# A nanobody against a cupin type-2 domain-containing protein

Our target is a cupin type-2 domain-containing protein: MAIPHVTPGQAIDIRPSADDPDGARTVALFKSRDLEVMRLVLTAGKALPPHKVAHEITIQCISGALAVTTDAGRHQLQAGQLLYLDREAVHDVLALEDAMALVTVVLP

Our starting nanobody, numbered sequentially along the chain: DVQLVESGGGLVQPGGSLRLSCAASGRTISTDSVGWFRQAPGKAREFVVAISDDHLILDAVSLEGRFTISRDNAKNTVYLQINSLRPEDTAVYYCASLKSEASFTGLTPSEYKYWGQGTLVTVSS

Folding the sequences together gives this model.
Amino acid sequence: MAIPHVTPGQAIDIRPSADDPDGARTVALFKSRDLEVMRLVLTAGKALPPHKVAHEITIQCISGALAVTTDAGRHQLQAGQLLYLDREAVHDVLALEDAMALVTVVLP
Amino acid sequence: DVQLVESGGGLVQPGGSLRLSCAASGRTISTDSVGWFRQAPGKAREFVVAISDDHLILDAVSLEGRFTISRDNAKNTVYLQINSLRPEDTAVYYCASLKSEASFTGLTPSEYKYWGQGTLVTVSS
């Protein structure tokens, strides 16, 4: 079943639930007219291939560590660090350890 | 049963164009994320392009914008337009779909539940 999207003004817990066997997987947290926010979960050594989108993106590492490679170089993100990518920015993602990130896409 | 059936592959000359179709039955894919992947002989299946349920498009960089995804919800079909074909584009092309409630990345084959059988594109040099 889909995760219910957040009602404006309502907080959600992005942490995996002990009662939800799918709680440690990548899911969309909400989609609005202007925003899509997702929880990205990758086990160590897993990667997203080089890609781009026509939108601005933020990637905020919540736990673990990720490497994000762009045309400007390789950027390591640890918990508490955030990376901003402009429209059409080419990037990949590699999990350096089991990792969780919050990814925001600005849709307009 | 859910089926995805690719068509439109064939032999083409370098510089040519093809439009591949992915027709779905047993499931409406209008709200799915749909991806195209390809596999050359002896190589791993690689990401080509995907479109999410909210129409966000993800493009593989190595393909230089030559591959365009679109969907026709009235026909329950997704298309891949391939332009400026090169010999290195020779591969079996697969479409795949991912439930609307599933992850958005759409970039890895393991995320997709439903797969077509593939259509062969051959570009002669």

Every structure here is modelled, and each gain, loss or lack of change is a computational estimate rather than a measurement.

## 1. Position 107

We begin with L to F at position 107, in the binder's CDR3, which is predicted to weaken binding. The leucine rests against the target's L48, P49 and H51, whereas the mutant cannot be placed reliably on the target. Both residues are hydrophobic, so I suspect shape: a rigid ring may not fit where a branched chain does. We keep the parent.

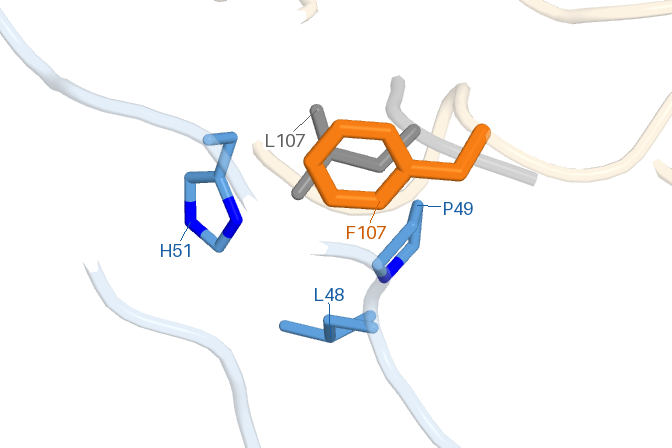
L to F at position 107 beside the target's L48, P49 and H51, with the old side chain gray, the new one orange and target residues blue. These views use one predicted model apiece and draw its polar contacts as dashes; the text goes by what most predictions agree on, which may be fewer bonds.

## 2. Position 98

Next, L to R at position 98 in CDR3 is predicted to strengthen binding. Neither side chain makes lasting contact with the target, but the nanobody shifts. Its E101 gains a salt bridge to the target's R25 and a backbone hydrogen bond with A28. Binder A102 meets target V27, while binder T105 leaves target L48. The benefit looks indirect, perhaps through how the loop sits. This mutant becomes the parent.

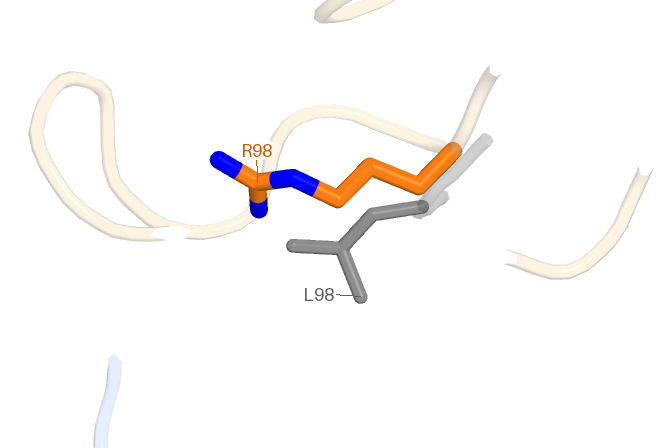
L to R at position 98, with no target residue near enough to draw.

## 3. Position 54

In CDR2, D to S at position 54 leaves predicted binding about the same. The aspartate forms a salt bridge with the target's K31 but also sits near its negatively charged E36. Serine gives up both and touches the target's L107, while binder S100 picks up hydrogen bonds to K31. These changes may roughly cancel. The parent stays.

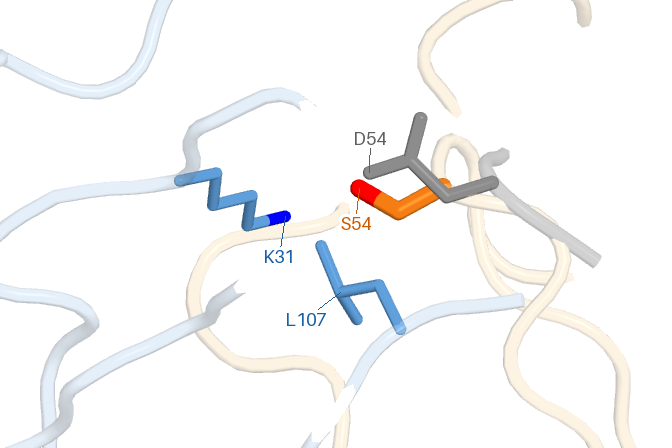
D to S at position 54, with the target's K31 and L107.

## 4. Position 99

What about K to R at position 99 in CDR3? Predicted binding hardly moves. Lysine leans on the target's M1, and arginine finds no consistent partner. That contact at the end of the target chain seems dispensable, and we leave the mutation behind.

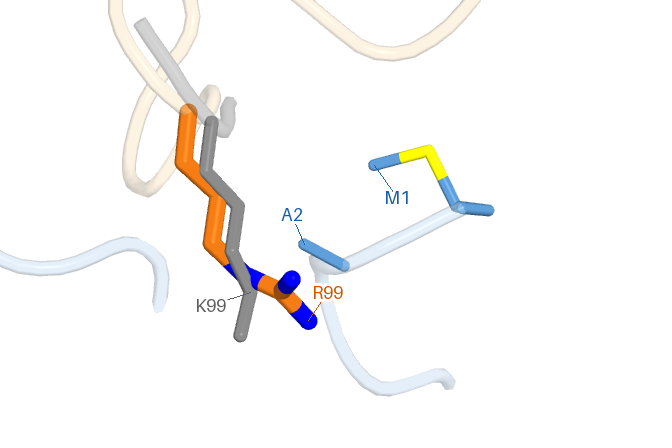
K to R at position 99, with the target's M1 and A2.

## 5. Position 55

H to G at position 55 in CDR2 is predicted to be neutral. With or without its ring, this residue only grazes the target's P108, so the side chain probably contributes little. We stay with the parent.

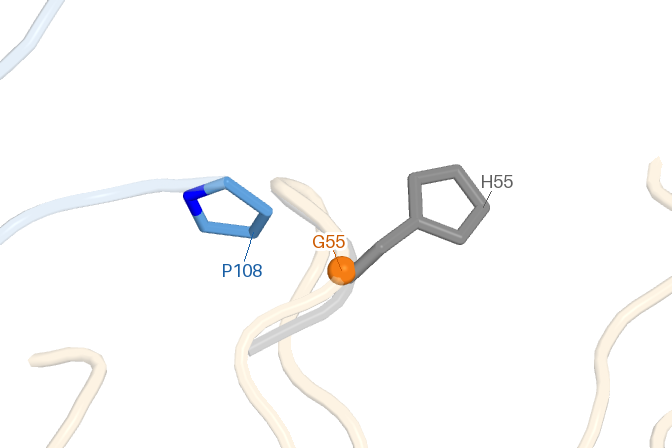
H to G at position 55, near the target's P108.

## 6. Positions 54, 100 and 105

Now we combine D to L at position 54, S to K at position 100 and T to F at position 105. Predicted binding is essentially unchanged. Binder L54 touches the target's K31 and L107 but cannot form the salt bridge. K100 makes a backbone hydrogen bond to that same K31, and F105 meets target M38, as the threonine does. Meanwhile, binder E101 loses its links to target R25 and A28. Gains may offset losses, and we carry nothing forward.

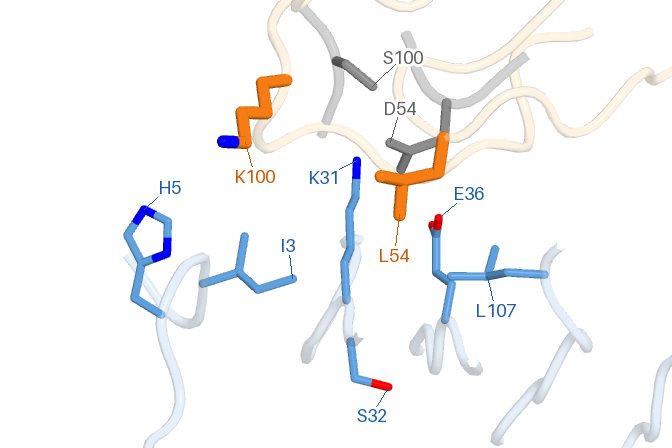
D to L at position 54 and S to K at position 100, with target residues including K31, E36 and L107.

## 7. Position 102

A to R at position 102 in CDR3 is predicted to weaken binding sharply. The alanine nestles against the target's V27, A28 and M38; with arginine, no dependable binding arrangement emerges. A long, charged side chain probably suits this close, nonpolar spot poorly, especially with the target's R25 nearby. Alanine stays.

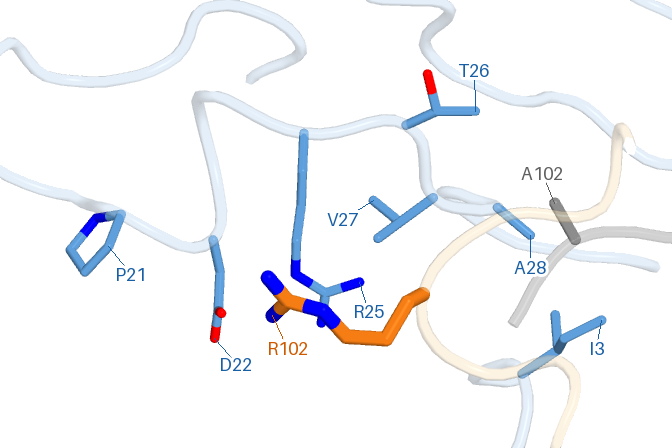
A to R at position 102, overlaid on the parent's pose, with target residues including R25, V27 and A28.

## 8. Position 104

We also get a large predicted loss of binding from F to D at position 104 in CDR3. The parent's ring lies against the target's M38 and V103, while the mutant's placement is uncertain. Aspartate removes hydrophobic surface and would put a charge among greasy side chains, which likely explains the cost. We drop it.

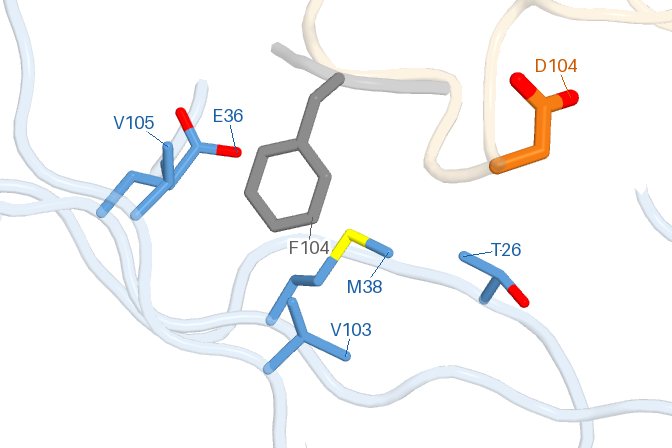
F to D at position 104, overlaid on the parent's pose, with target residues including E36, M38 and V103.

## 9. Position 101

Changing E to S at position 101 in CDR3 is predicted to weaken binding. Glutamate supplies the salt bridge to the target's R25 and the backbone hydrogen bond with A28. Serine keeps neither, merely brushing target I3, T26 and K31. A new hydrogen bond from binder S103 to K31 apparently fails to compensate, so we keep the glutamate.

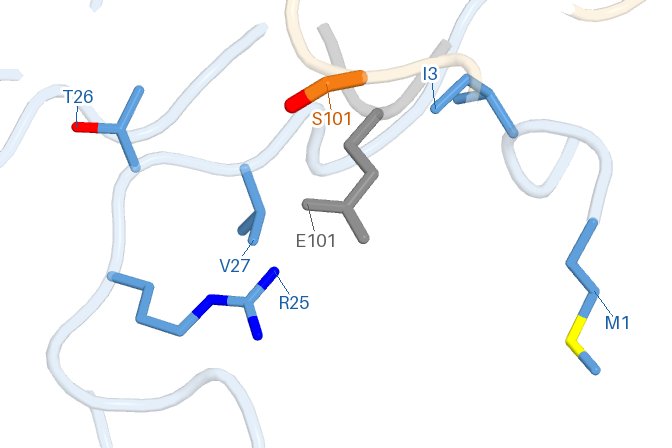
E to S at position 101, with target residues including I3, R25 and T26.

## 10. Positions 57, 102 and 104

This mutant has I to V at position 57, A to W at position 102 and F to V at position 104. Together they are predicted to weaken binding. Binder V57 gains a backbone hydrogen bond with target A54. W102 trades the target's A28 for T26, and V104 trades its V103 for V105. Binder E101 also loses its backbone bond with A28. Tryptophan may displace the loop, or valine may fill too little space; we cannot separate the effects. The parent stands.

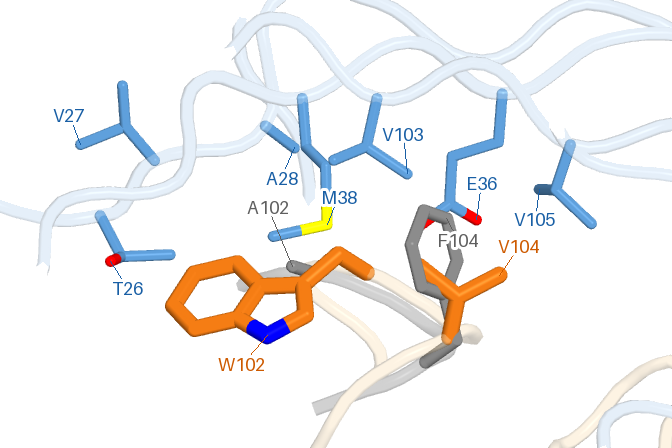
F to V at position 104 and A to W at position 102, with target residues including T26, V27, M38 and V105.

## 11. Position 104

Now take F to Y at position 104, which is predicted to strengthen binding substantially. Tyrosine keeps the contacts with the target's M38 and V103 and extends to its L48, H51, V53 and I57. It also hydrogen-bonds to target H51 and H91.

Notice how little chemistry we have added: just a hydroxyl. My reading is that this pocket has hydrophobic walls suited to a ring, plus histidines that can anchor a polar tip. Elsewhere, the binder's own I57 gains a backbone hydrogen bond with target A54. This is our new parent.

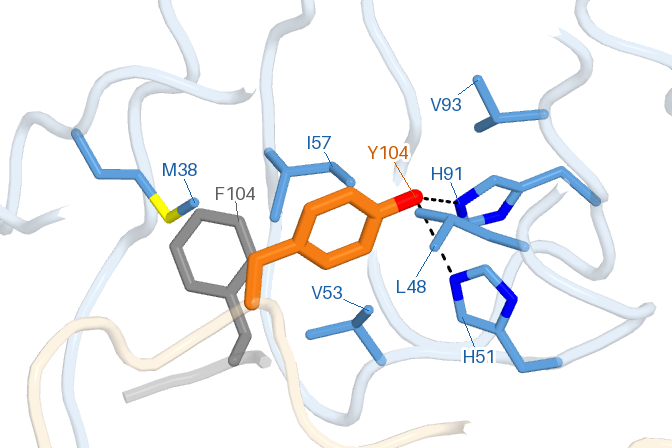
F to Y at position 104, among target residues including M38, L48, H51 and H91.

## 12. Positions 56, 100 and 104

Here we make L to F at position 56, S to E at position 100 and Y to D at position 104. Predicted binding falls steeply, and the complex cannot be modelled with confidence. In the parent, L56 contacts the target's V53, H55, V105 and P108, S100 is peripheral, and Y104 fills the pocket. Aspartate at 104 is my main suspect, given mutant 8, but the other mutations may contribute. We keep none.

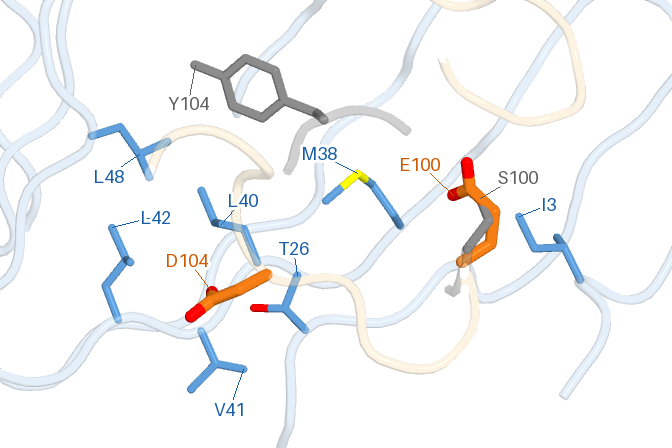
Y to D at position 104 and S to E at position 100, overlaid on the parent's pose, with target residues including M38, L40 and L48.

## 13. Position 99

We revisit K to R at position 99 on the current parent, and predicted binding is again about the same. Lysine now only skims the target's M1, and arginine has no persistent contact. Either seems acceptable at this edge, so the parent is unchanged.

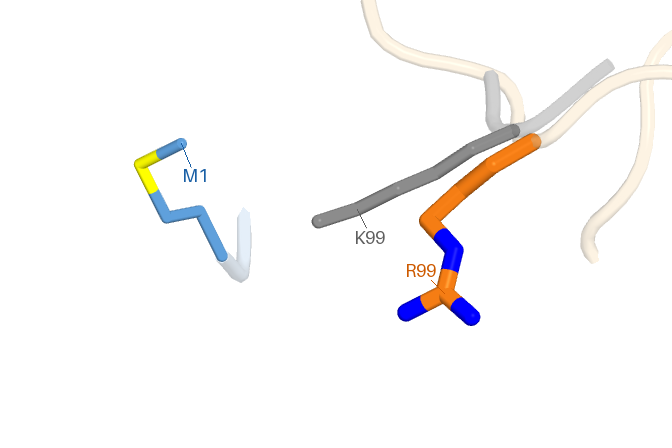
K to R at position 99, near the target's M1.

## 14. Position 107

L to S at position 107 is predicted to weaken binding greatly. Where leucine covers the target's L48, P49 and H51, serine just reaches P49. The backbone bond between binder I57 and target A54 also disappears. Put this beside mutant 1, and the patch seems to want a medium-sized aliphatic side chain: serine is too small and polar, phenylalanine perhaps too bulky. We retain leucine.

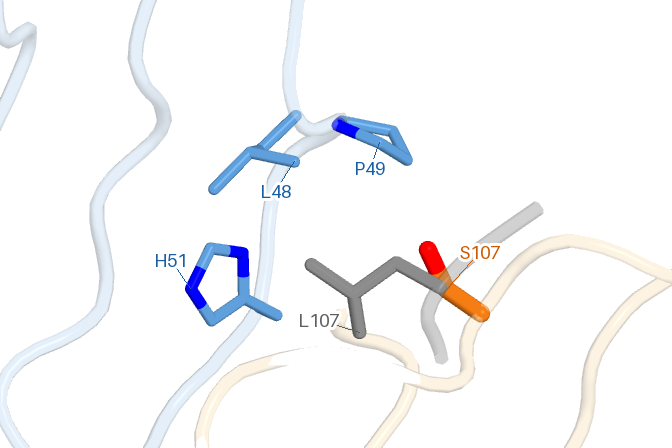
L to S at position 107, with the target's L48, P49 and H51.

## 15. Positions 54, 57 and 99

Combining D to Q at position 54, I to T at position 57 and K to R at position 99 makes no real difference to predicted binding. Glutamine loses both the attraction to target K31 and the repulsion from E36, and hydrogen-bonds to the target's backbone at S32. Binder T57 preserves the backbone bond with target A54, while R99 remains unengaged. Position 54 again looks tolerant. We keep the parent.

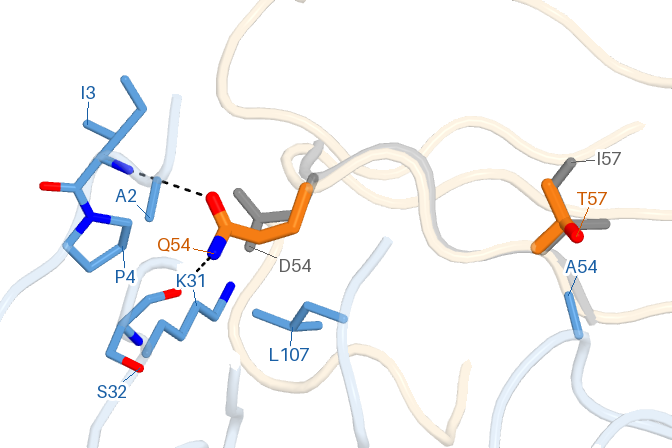
D to Q at position 54 and I to T at position 57, with target residues including K31, S32 and A54.

## 16. Positions 55, 57 and 58

Within CDR2, we combine H to G at position 55, I to T at position 57 and L to I at position 58. The mutant is predicted to strengthen binding. G55 still grazes target P108, and T57 keeps its backbone bond with A54. I58 holds leucine's contact with target V53 and adds H51. Nearby, the binder's framework V61 gains a backbone hydrogen bond with target P50 and touches H51, although binder L107 loses target L48.

It is tempting to credit isoleucine, since the other mutations appear in neutral mutants, but we never see it alone. All three go into the new parent.

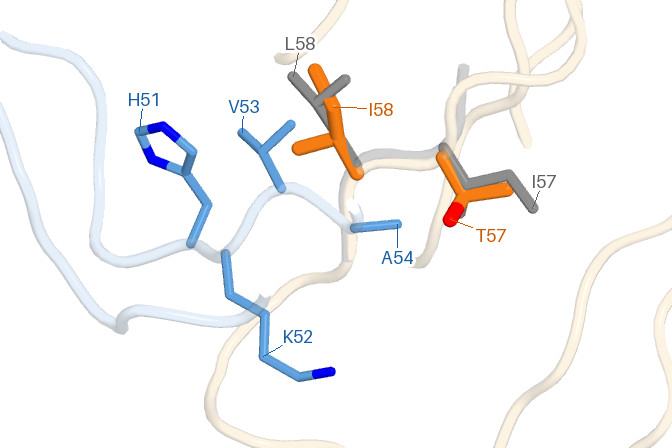
L to I at position 58 and I to T at position 57, alongside the target's H51, K52, V53 and A54.

## 17. Position 105

With T to L at position 105 in CDR3, the prediction is weaker binding. Threonine lightly touches the target's T26 and M38, while leucine presses against T26. Elsewhere, binder D59 loses its salt bridge to target K52, V61 its backbone bond with P50, and Y104 its contact with L40. The local contacts don't explain this; the nanobody may sit slightly differently. We keep threonine.

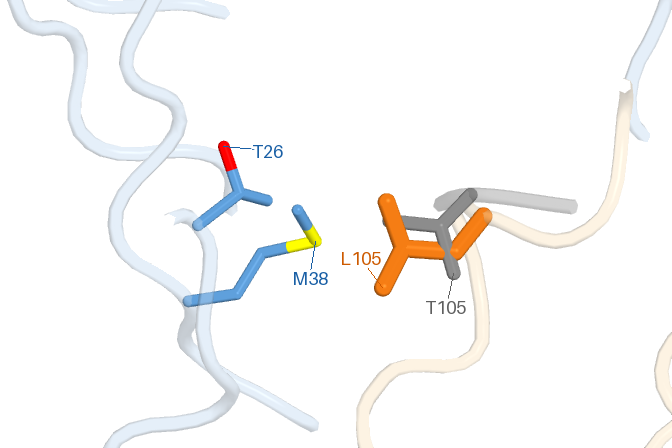
T to L at position 105, with the target's T26 and M38.

## What this target wants from a binder

Our best design is mutant 16: DVQLVESGGGLVQPGGSLRLSCAASGRTISTDSVGWFRQAPGKAREFVVAISDDGLTIDAVSLEGRFTISRDNAKNTVYLQINSLRPEDTAVYYCASRKSEASYTGLTPSEYKYWGQGTLVTVSS

It carries G55, T57, I58, R98 and Y104. Its interface is confidently modelled, and it is predicted to bind far more strongly than the starting nanobody.

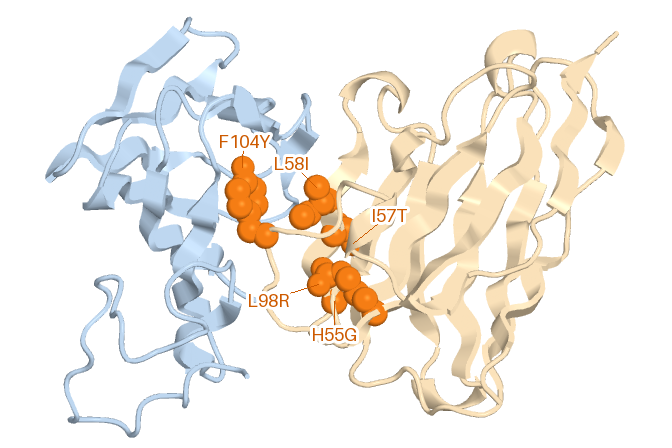
The final complex, with the target pale blue, the binder pale orange and side chains that differ from the start as orange spheres.

So what do the predictions favor? Above all, tyrosine at binder position 104, with its ring in the hydrophobic pocket and its hydroxyl meeting the target's H51 and H91. Around it, they favor a small alanine at 102 against target V27 and M38, glutamate at 101 facing R25, and leucine at 107 over P49 and H51. Arginine at 98 appears to help indirectly.

The binder's CDR2 and neighboring framework follow the target from P50 to A54. In the favored design, T57, D59 and V61 form backbone hydrogen bonds, L56 and I58 supply hydrophobic contact, and D59 pairs with target K52. Binder positions 54, 55 and 99 seem forgiving.

The predictions argue against arginine at 102, aspartate at 104, serine at 101, leucine at 105, and either phenylalanine or serine at 107. They favor keeping charge off the nonpolar patches and matching each side chain to the space available.